# Minibinder mutations against a sucrose phosphatase-like domain

The surface this binder covers has two parts: strands and loops where valine, isoleucine and tryptophan lie among charged side chains, and a neighbouring patch of helix and loops rich in acidic residues. It belongs to a sucrose phosphatase-like domain-containing protein from Verrucomicrobiota. All structures and binding outcomes here are computed predictions, not measurements.

Target sequence: MRRDIRLLSTDFDGTLVAHDSFPVLDPACMQLIAELQRDGVKWAINTGRSVELLESGLLDFDFPVHPDFILTSERDVFRSARNGGEGWEPFGDWNDRCARAHEELFNSARSVLAEILEFVKQHSRARIVYLGNEAEGLVAESEEEMDRITHFIDHVRAPHPQFHYQRNSIWLRFCHADYHKGAALAELGRLVDVPREQIFAAGDHHNDLSMLDGRFAAMAACPANAIELVKEAVRSAEGYVAAREYGAGVHEALVYFRNTTVSAVRPTRTEDARLRLSRQTGVPPVE

Starting minibinder, 64 residues: MRRRERFLLIFNDKVFESDDIDDIVDFLKERKIKGPKHLFDEERGLAFSFYTLKEFLRIAEKLR

Folding the sequences together gives this model.
Amino acid sequence: MRRDIRLLSTDFDGTLVAHDSFPVLDPACMQLIAELQRDGVKWAINTGRSVELLESGLLDFDFPVHPDFILTSERDVFRSARNGGEGWEPFGDWNDRCARAHEELFNSARSVLAEILEFVKQHSRARIVYLGNEAEGLVAESEEEMDRITHFIDHVRAPHPQFHYQRNSIWLRFCHADYHKGAALAELGRLVDVPREQIFAAGDHHNDLSMLDGRFAAMAACPANAIELVKEAVRSAEGYVAAREYGAGVHEALVYFRNTTVSAVRPTRTEDARLRLSRQTGVPPVE
Amino acid sequence: MRRRERFLLIFNDKVFESDDIDDIVDFLKERKIKGPKHLFDEERGLAFSFYTLKEFLRIAEKLR
Repeated sequence: MRRDIRLLSTDFDGTLVAHDSFPVLDPACMQLIAELQRDGVKWAINTGRSVELLESGLLDFDFPVHPDFILTSERDVFRSARNGGEGWEPFGDWNDRCARAHEELFNSARSVLAEILEFVKQHSRARIVYLGNEAEGLVAESEEEMDRITHFIDHVRAPHPQFHYQRNSIWLRFCHADYHKGAALAELGRLVDVPREQIFAAGDHHNDLSMLDGRFAAMAACPANAIELVKEAVRSAEGYVAAREYGAGVHEALVYFRNTTVSAVRPTRTEDARLRLSRQTGVPPVE
Repeated sequence: MRRRERFLLIFNDKVFESDDIDDIVDFLKERKIKGPKHLFDEERGLAFSFYTLKEFLRIAEKLR
């Protein structure tokens, strides 16, 4: 039987949008998404962008299709506003739960964060990046300096495993381990009654790993321009690594999964498969 | 001790600092930096994420 795709979760920058390339959007990809939406498939853009920045991007790149949902800031869930109004509204209670969980975590881990910031001030030249009154992250002067800082962070955060970080080279952002692109996608799937087996996810970079490891979407994909770590995760999830870049790669993956026959004889054992792959292949779970 | 400049641009594994937002505009115009970028304004305590020069120019207008 063909796989039944009911929900698309696609990253924006570097996945659908080819910055500094022509065309910026792949016309075949945009046309296929529109076709899928006409057939009742829901489309979500899953991005690190804020709502405002994503709205600007949709206009700036002249998107010919409108997503049914947007998953923003790597955690929040919005749907297109009802009553024909413009904009986006929180969908369900997820955003309130995220906000409460974040507040509770950083309150309970306040002494750990203070210890980290004191270490940074006394034993490094890294800058503390603030958003309002809260430390949001760190910028080191070298990868070696960030290695030392993350070794310290990993030691002191051990009693608070949900207090975590995302690192990209010399940049680090503090975060809640349980709230990421994958978790937002799982909640959207629950809210719209779409099981993991009918969810397609595509992304290209570090923050996409949480939605591409097979836990939250059975049909994981990445375009050819994806970083190697993403390609490895998609392969380990038995997903599709496209030969084409950006939106053309997403189109290639959508066509692949629409045509792929799924055996009706074997029930899905996604949790067991992930555990075997992470233990046997040395490719760790994202978390 | 070296004083911090007002604006901190963070891109990939690098930083660029200036007291003048127009130096950051010129820096971005001269280099084709791919991927997400971050601007921190030390004076106002504001942080922004962006991808394109066009997006940055909107931020710069707010901060002038």

Each design is made from the reference, the best design so far, and compared with it. Mutated positions are always the binder's.

## 1. F to L at position 40, Y to D at position 51

This variant shows a large predicted loss in affinity. In the reference, strand residue F40 rests on target V129, and loop residue Y51 lies against target D13 and H19. The mutant cannot be placed reliably, so its contacts are unknown. An aspartate near target D13 may be repelled, but the smaller leucine could also contribute.

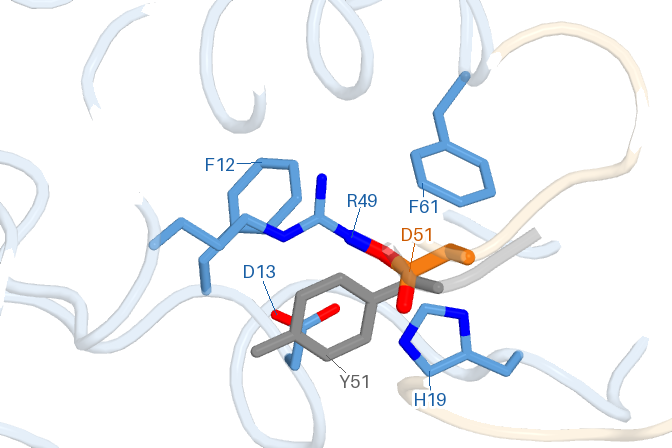
Y to D at position 51, with the old side chain gray, the new one orange, and target residues including D13, H19 and R49 blue. These views use one predicted model apiece and draw its polar contacts as dashes; the discussion ignores those that don't recur across predictions.

## 2. F to Y at position 40

This mutation seems to help predicted binding. The ring keeps target V129 and now also contacts and hydrogen-bonds to target E136 and W171. Binder G45 gains a backbone hydrogen bond with target G132. The added hydroxyl plausibly suits a site where polar groups border nonpolar surface. Y40 is carried forward.

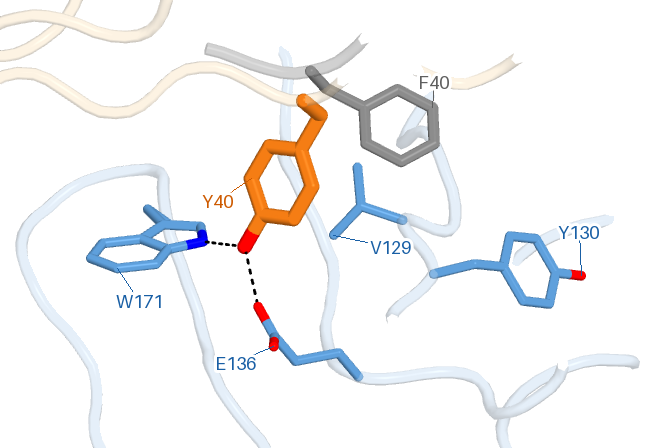
F to Y at position 40, with target V129, Y130, E136 and W171.

## 3. P to Q at position 36, S to M at position 49

This binder is predicted to bind more strongly than the reference. Loop residue P36 has no lasting partner, whereas Q36 hydrogen-bonds to target N168. In the fourth strand, S49 only grazes target L53, while the longer M49 lies against target G48 and R49. Either could explain the gain, and both enter the reference.

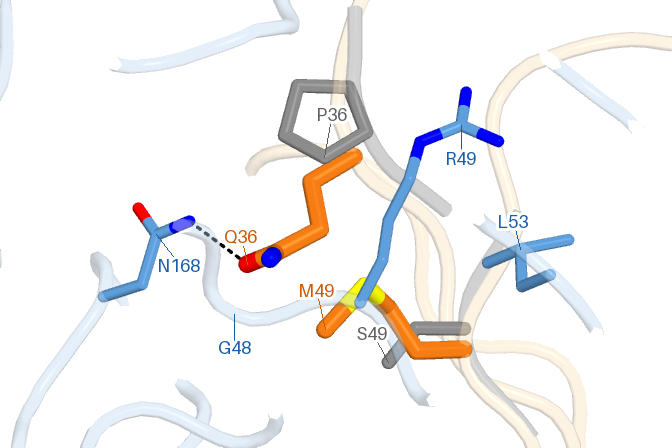
S to M at position 49 and P to Q at position 36, with target G48, R49, L53 and N168.

## 4. Y to F at position 51, E to Q at position 55

The pair is expected to strongly disfavor complex formation. F51 keeps target D13 and H19 but exchanges R49 for G14. In the second helix, E55 forms a salt bridge with target R49; neutral Q55 instead hydrogen-bonds to target H19, and the binder shifts. Losing hold of that arginine at both positions is a plausible cause.

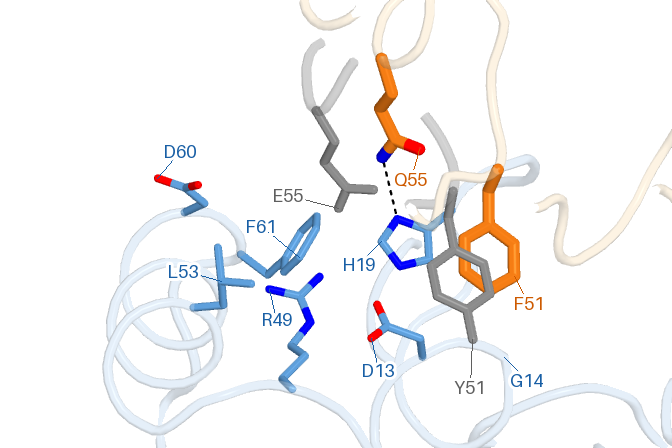
Y to F at position 51 and E to Q at position 55, with target residues including D13, H19 and R49.

## 5. L to F at position 46

The binder with F46 is a weaker predicted hit than the reference. L46, in the fourth strand, makes no persistent contact, and F46 only brushes target L131. Elsewhere, the hydrogen bonds from binder Q36 to target N168 and binder Y40 to target W171 disappear. The ring may disturb the fit indirectly, but its own contacts do not explain the loss.

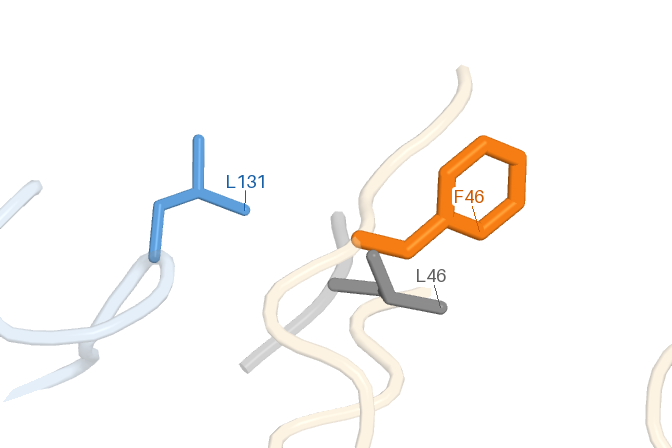
L to F at position 46, with target L131.

## 6. K to R at position 34, H to F at position 38

Computed affinity is essentially unchanged. Loop residue K34 already touches target D20, and R34 adds a salt bridge to it. In the third strand, F38 rests on target W171 as H38 does. Binder Y40 trades its hydrogen bonds to target E136 and W171 for one to the backbone of target Y130, so gains and losses may cancel. Neither mutation is kept.

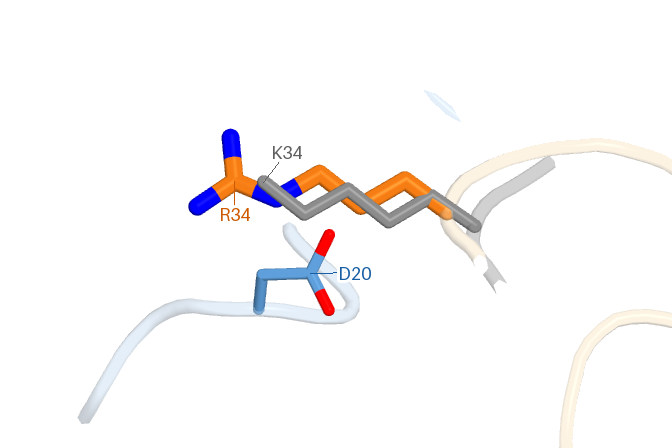
K to R at position 34, with target D20.

## 7. L to D at position 46, E to D at position 55

These mutations seem to hurt predicted binding badly. D46 hardly reaches target L131, while D55 retains the salt bridge to target R49 and the contact with L53. These local contacts leave the loss unexplained. Aspartate generally suits strands and helices poorly, and its shorter reach might strain the bridge.

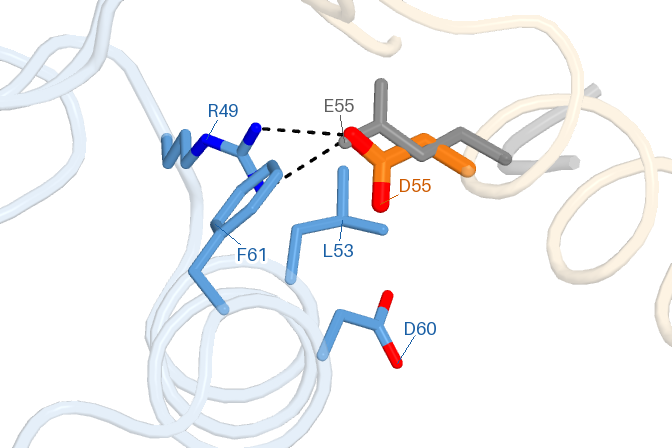
E to D at position 55, with target R49, L53, D60 and F61.

## 8. E to S at position 42, E to R at position 55

As modelled, this binder binds far more weakly than the reference. Loop residue E42 forms a salt bridge with target R127, which S42 merely skims. R55 loses the bridge to target R49 and finds no stable partner, even with target D60 near the original site. Removing acids that face target arginines probably costs binding, though their shares cannot be separated.

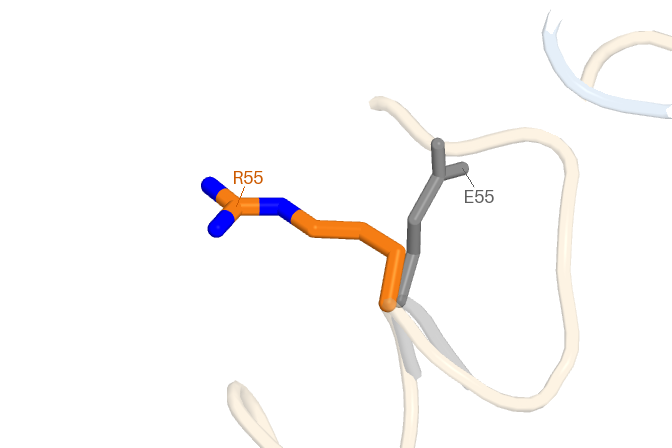
E to R at position 55, with the old binder laid onto the new pose and no target residue close enough to draw.

## 9. Q to Y at position 36, E to I at position 55

The prediction is that this pair heavily disfavors complex formation. No dependable bound arrangement emerges. Isoleucine cannot reproduce the salt bridge from E55 to target R49, and tyrosine replaces the amide that bonds to target N168. The lost charge is the likelier cause, given the other results at position 55.

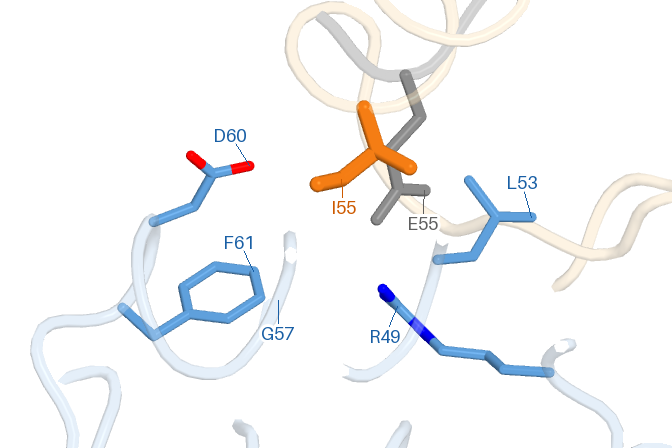
E to I at position 55, with target residues including R49, L53 and D60.

## 10. M to V at position 49, F to Y at position 50

The variant suffers a large loss in computed affinity. M49 lies against target G48 and R49, whereas V49 only grazes target G48 and L53. Its strand neighbour at position 50 has marginal contact with target L53 with either ring. Valine's shorter reach may be responsible, although an effect of Y50 on the binder's fold is also possible.

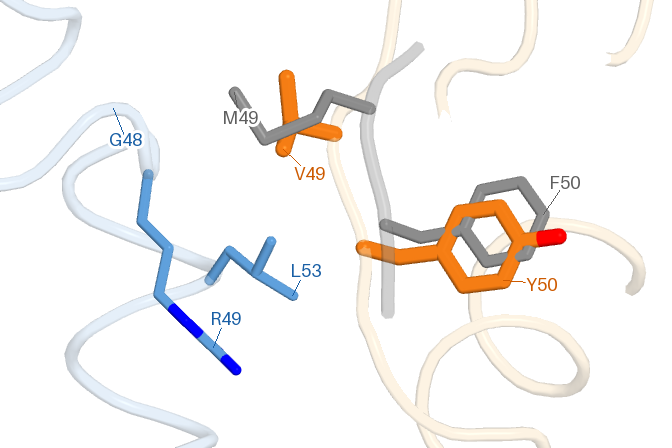
M to V at position 49 and F to Y at position 50, with target G48, R49 and L53.

## 11. G to S at position 45, L to G at position 46

These mutations seem not to matter for predicted binding. S45 keeps the backbone hydrogen bond with target G132 and adds contact with target Y130. Position 46 remains peripheral as glycine. A bond between backbones can plausibly tolerate such side-chain changes. The reference stays.

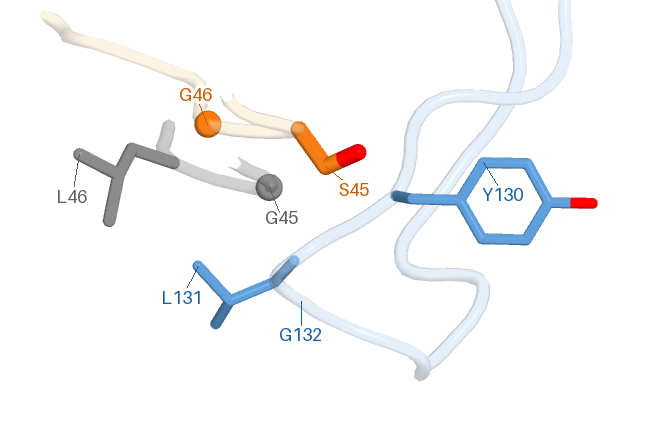
G to S at position 45 and L to G at position 46, with target Y130, L131 and G132.

## 12. R to W at position 4, Y to K at position 51

This binder is predicted to bind much more weakly than the reference. In the opening loop, W4 settles against target R127, which R4 only brushes. K51 still reaches target D13 and H19 but loses R49. Lysine may be a poor substitute for a broad ring beside that arginine, though W4 could share the blame.

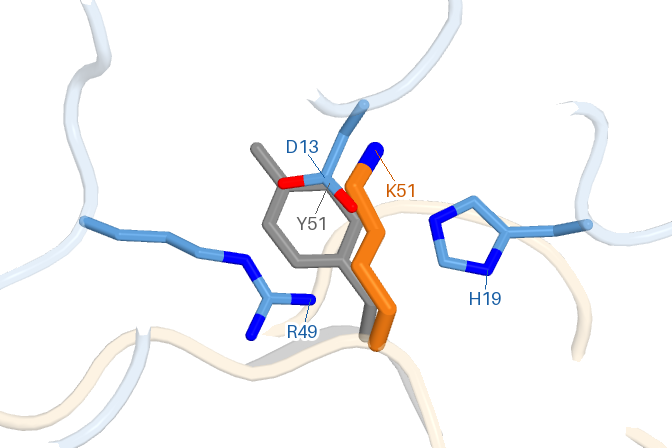
Y to K at position 51, with target D13, H19 and R49.

## 13. N to M at position 12, D to E at position 13

In the model, this pair leaves complex formation about unaffected. Binder N12 makes a backbone hydrogen bond to target S169, while M12 only skims target S169 and I170. Either acid at position 13 sits at the fringe, near target E143. This loop appears to contribute little, and the reference stays.

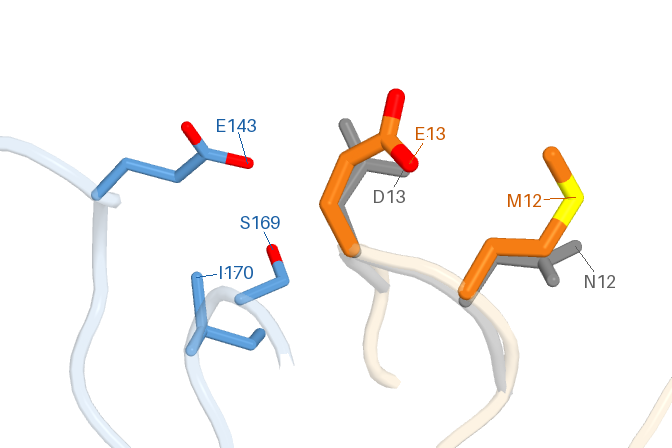
D to E at position 13 and N to M at position 12, with target E143, S169 and I170.

## 14. L to S at position 8, H to F at position 38

The binder with this pair is a stronger predicted hit than the reference. In the first strand, L8 leans on target R127, whereas S8 hydrogen-bonds to it. F38 extends the histidine's contact with target W171 to nonpolar V139 and I170. The binder shifts, and its Q36 and Y40 lose their earlier hydrogen bonds. F38 brings no net gain alongside R34 in design 6, so S8 or the combination may be what matters. Both are kept.

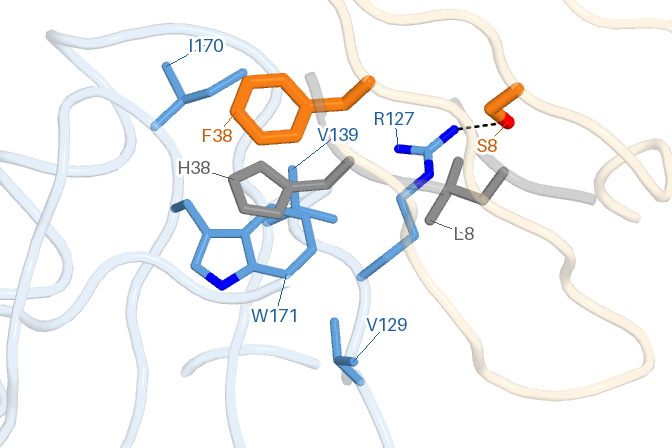
H to F at position 38 and L to S at position 8, with target R127, V129, V139, I170 and W171.

## What the predictions favor

Design 14 is the best overall, with a confidently modelled interface and far stronger predicted binding than the start. It carries the new residues S8, Q36, F38, Y40 and M49.

Final sequence: MRRRERFSLIFNDKVFESDDIDDIVDFLKERKIKGQKFLYDEERGLAFMFYTLKEFLRIAEKLR

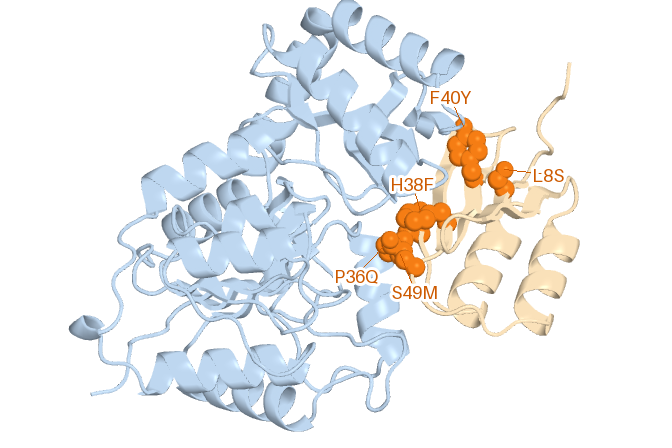
The final complex, with the target pale blue, the binder pale orange and side chains that differ from the start as orange spheres.

Over the target's strands, the predictions favor aromatic rings with polar groups alongside. Tyrosine at binder position 40 is the only gain isolated by a single mutation; in the final complex it covers target R127, I128 and V129 and bonds to the I128 backbone. Binder F38 on the hydrophobic patch around target W171 is favored together with a small polar S8 at target R127. Binder Q36 and M49 are also favored as a pair, though neither is a steady contact in the final pose.

Across the target's helix and loops, the predictions favor matched charges: binder E55 against target R49, binder K54 and R58 against target D60, and binder K62 against target E52, with binder Y51 resting on target D13 and H19. The three basic positions are untested by mutation. Every design that replaces Y51 or E55 fares far worse, always with a second mutation present. The predictions therefore favor keeping that tyrosine and glutamate, and avoiding phenylalanine at position 46 and the pairing of V49 with Y50.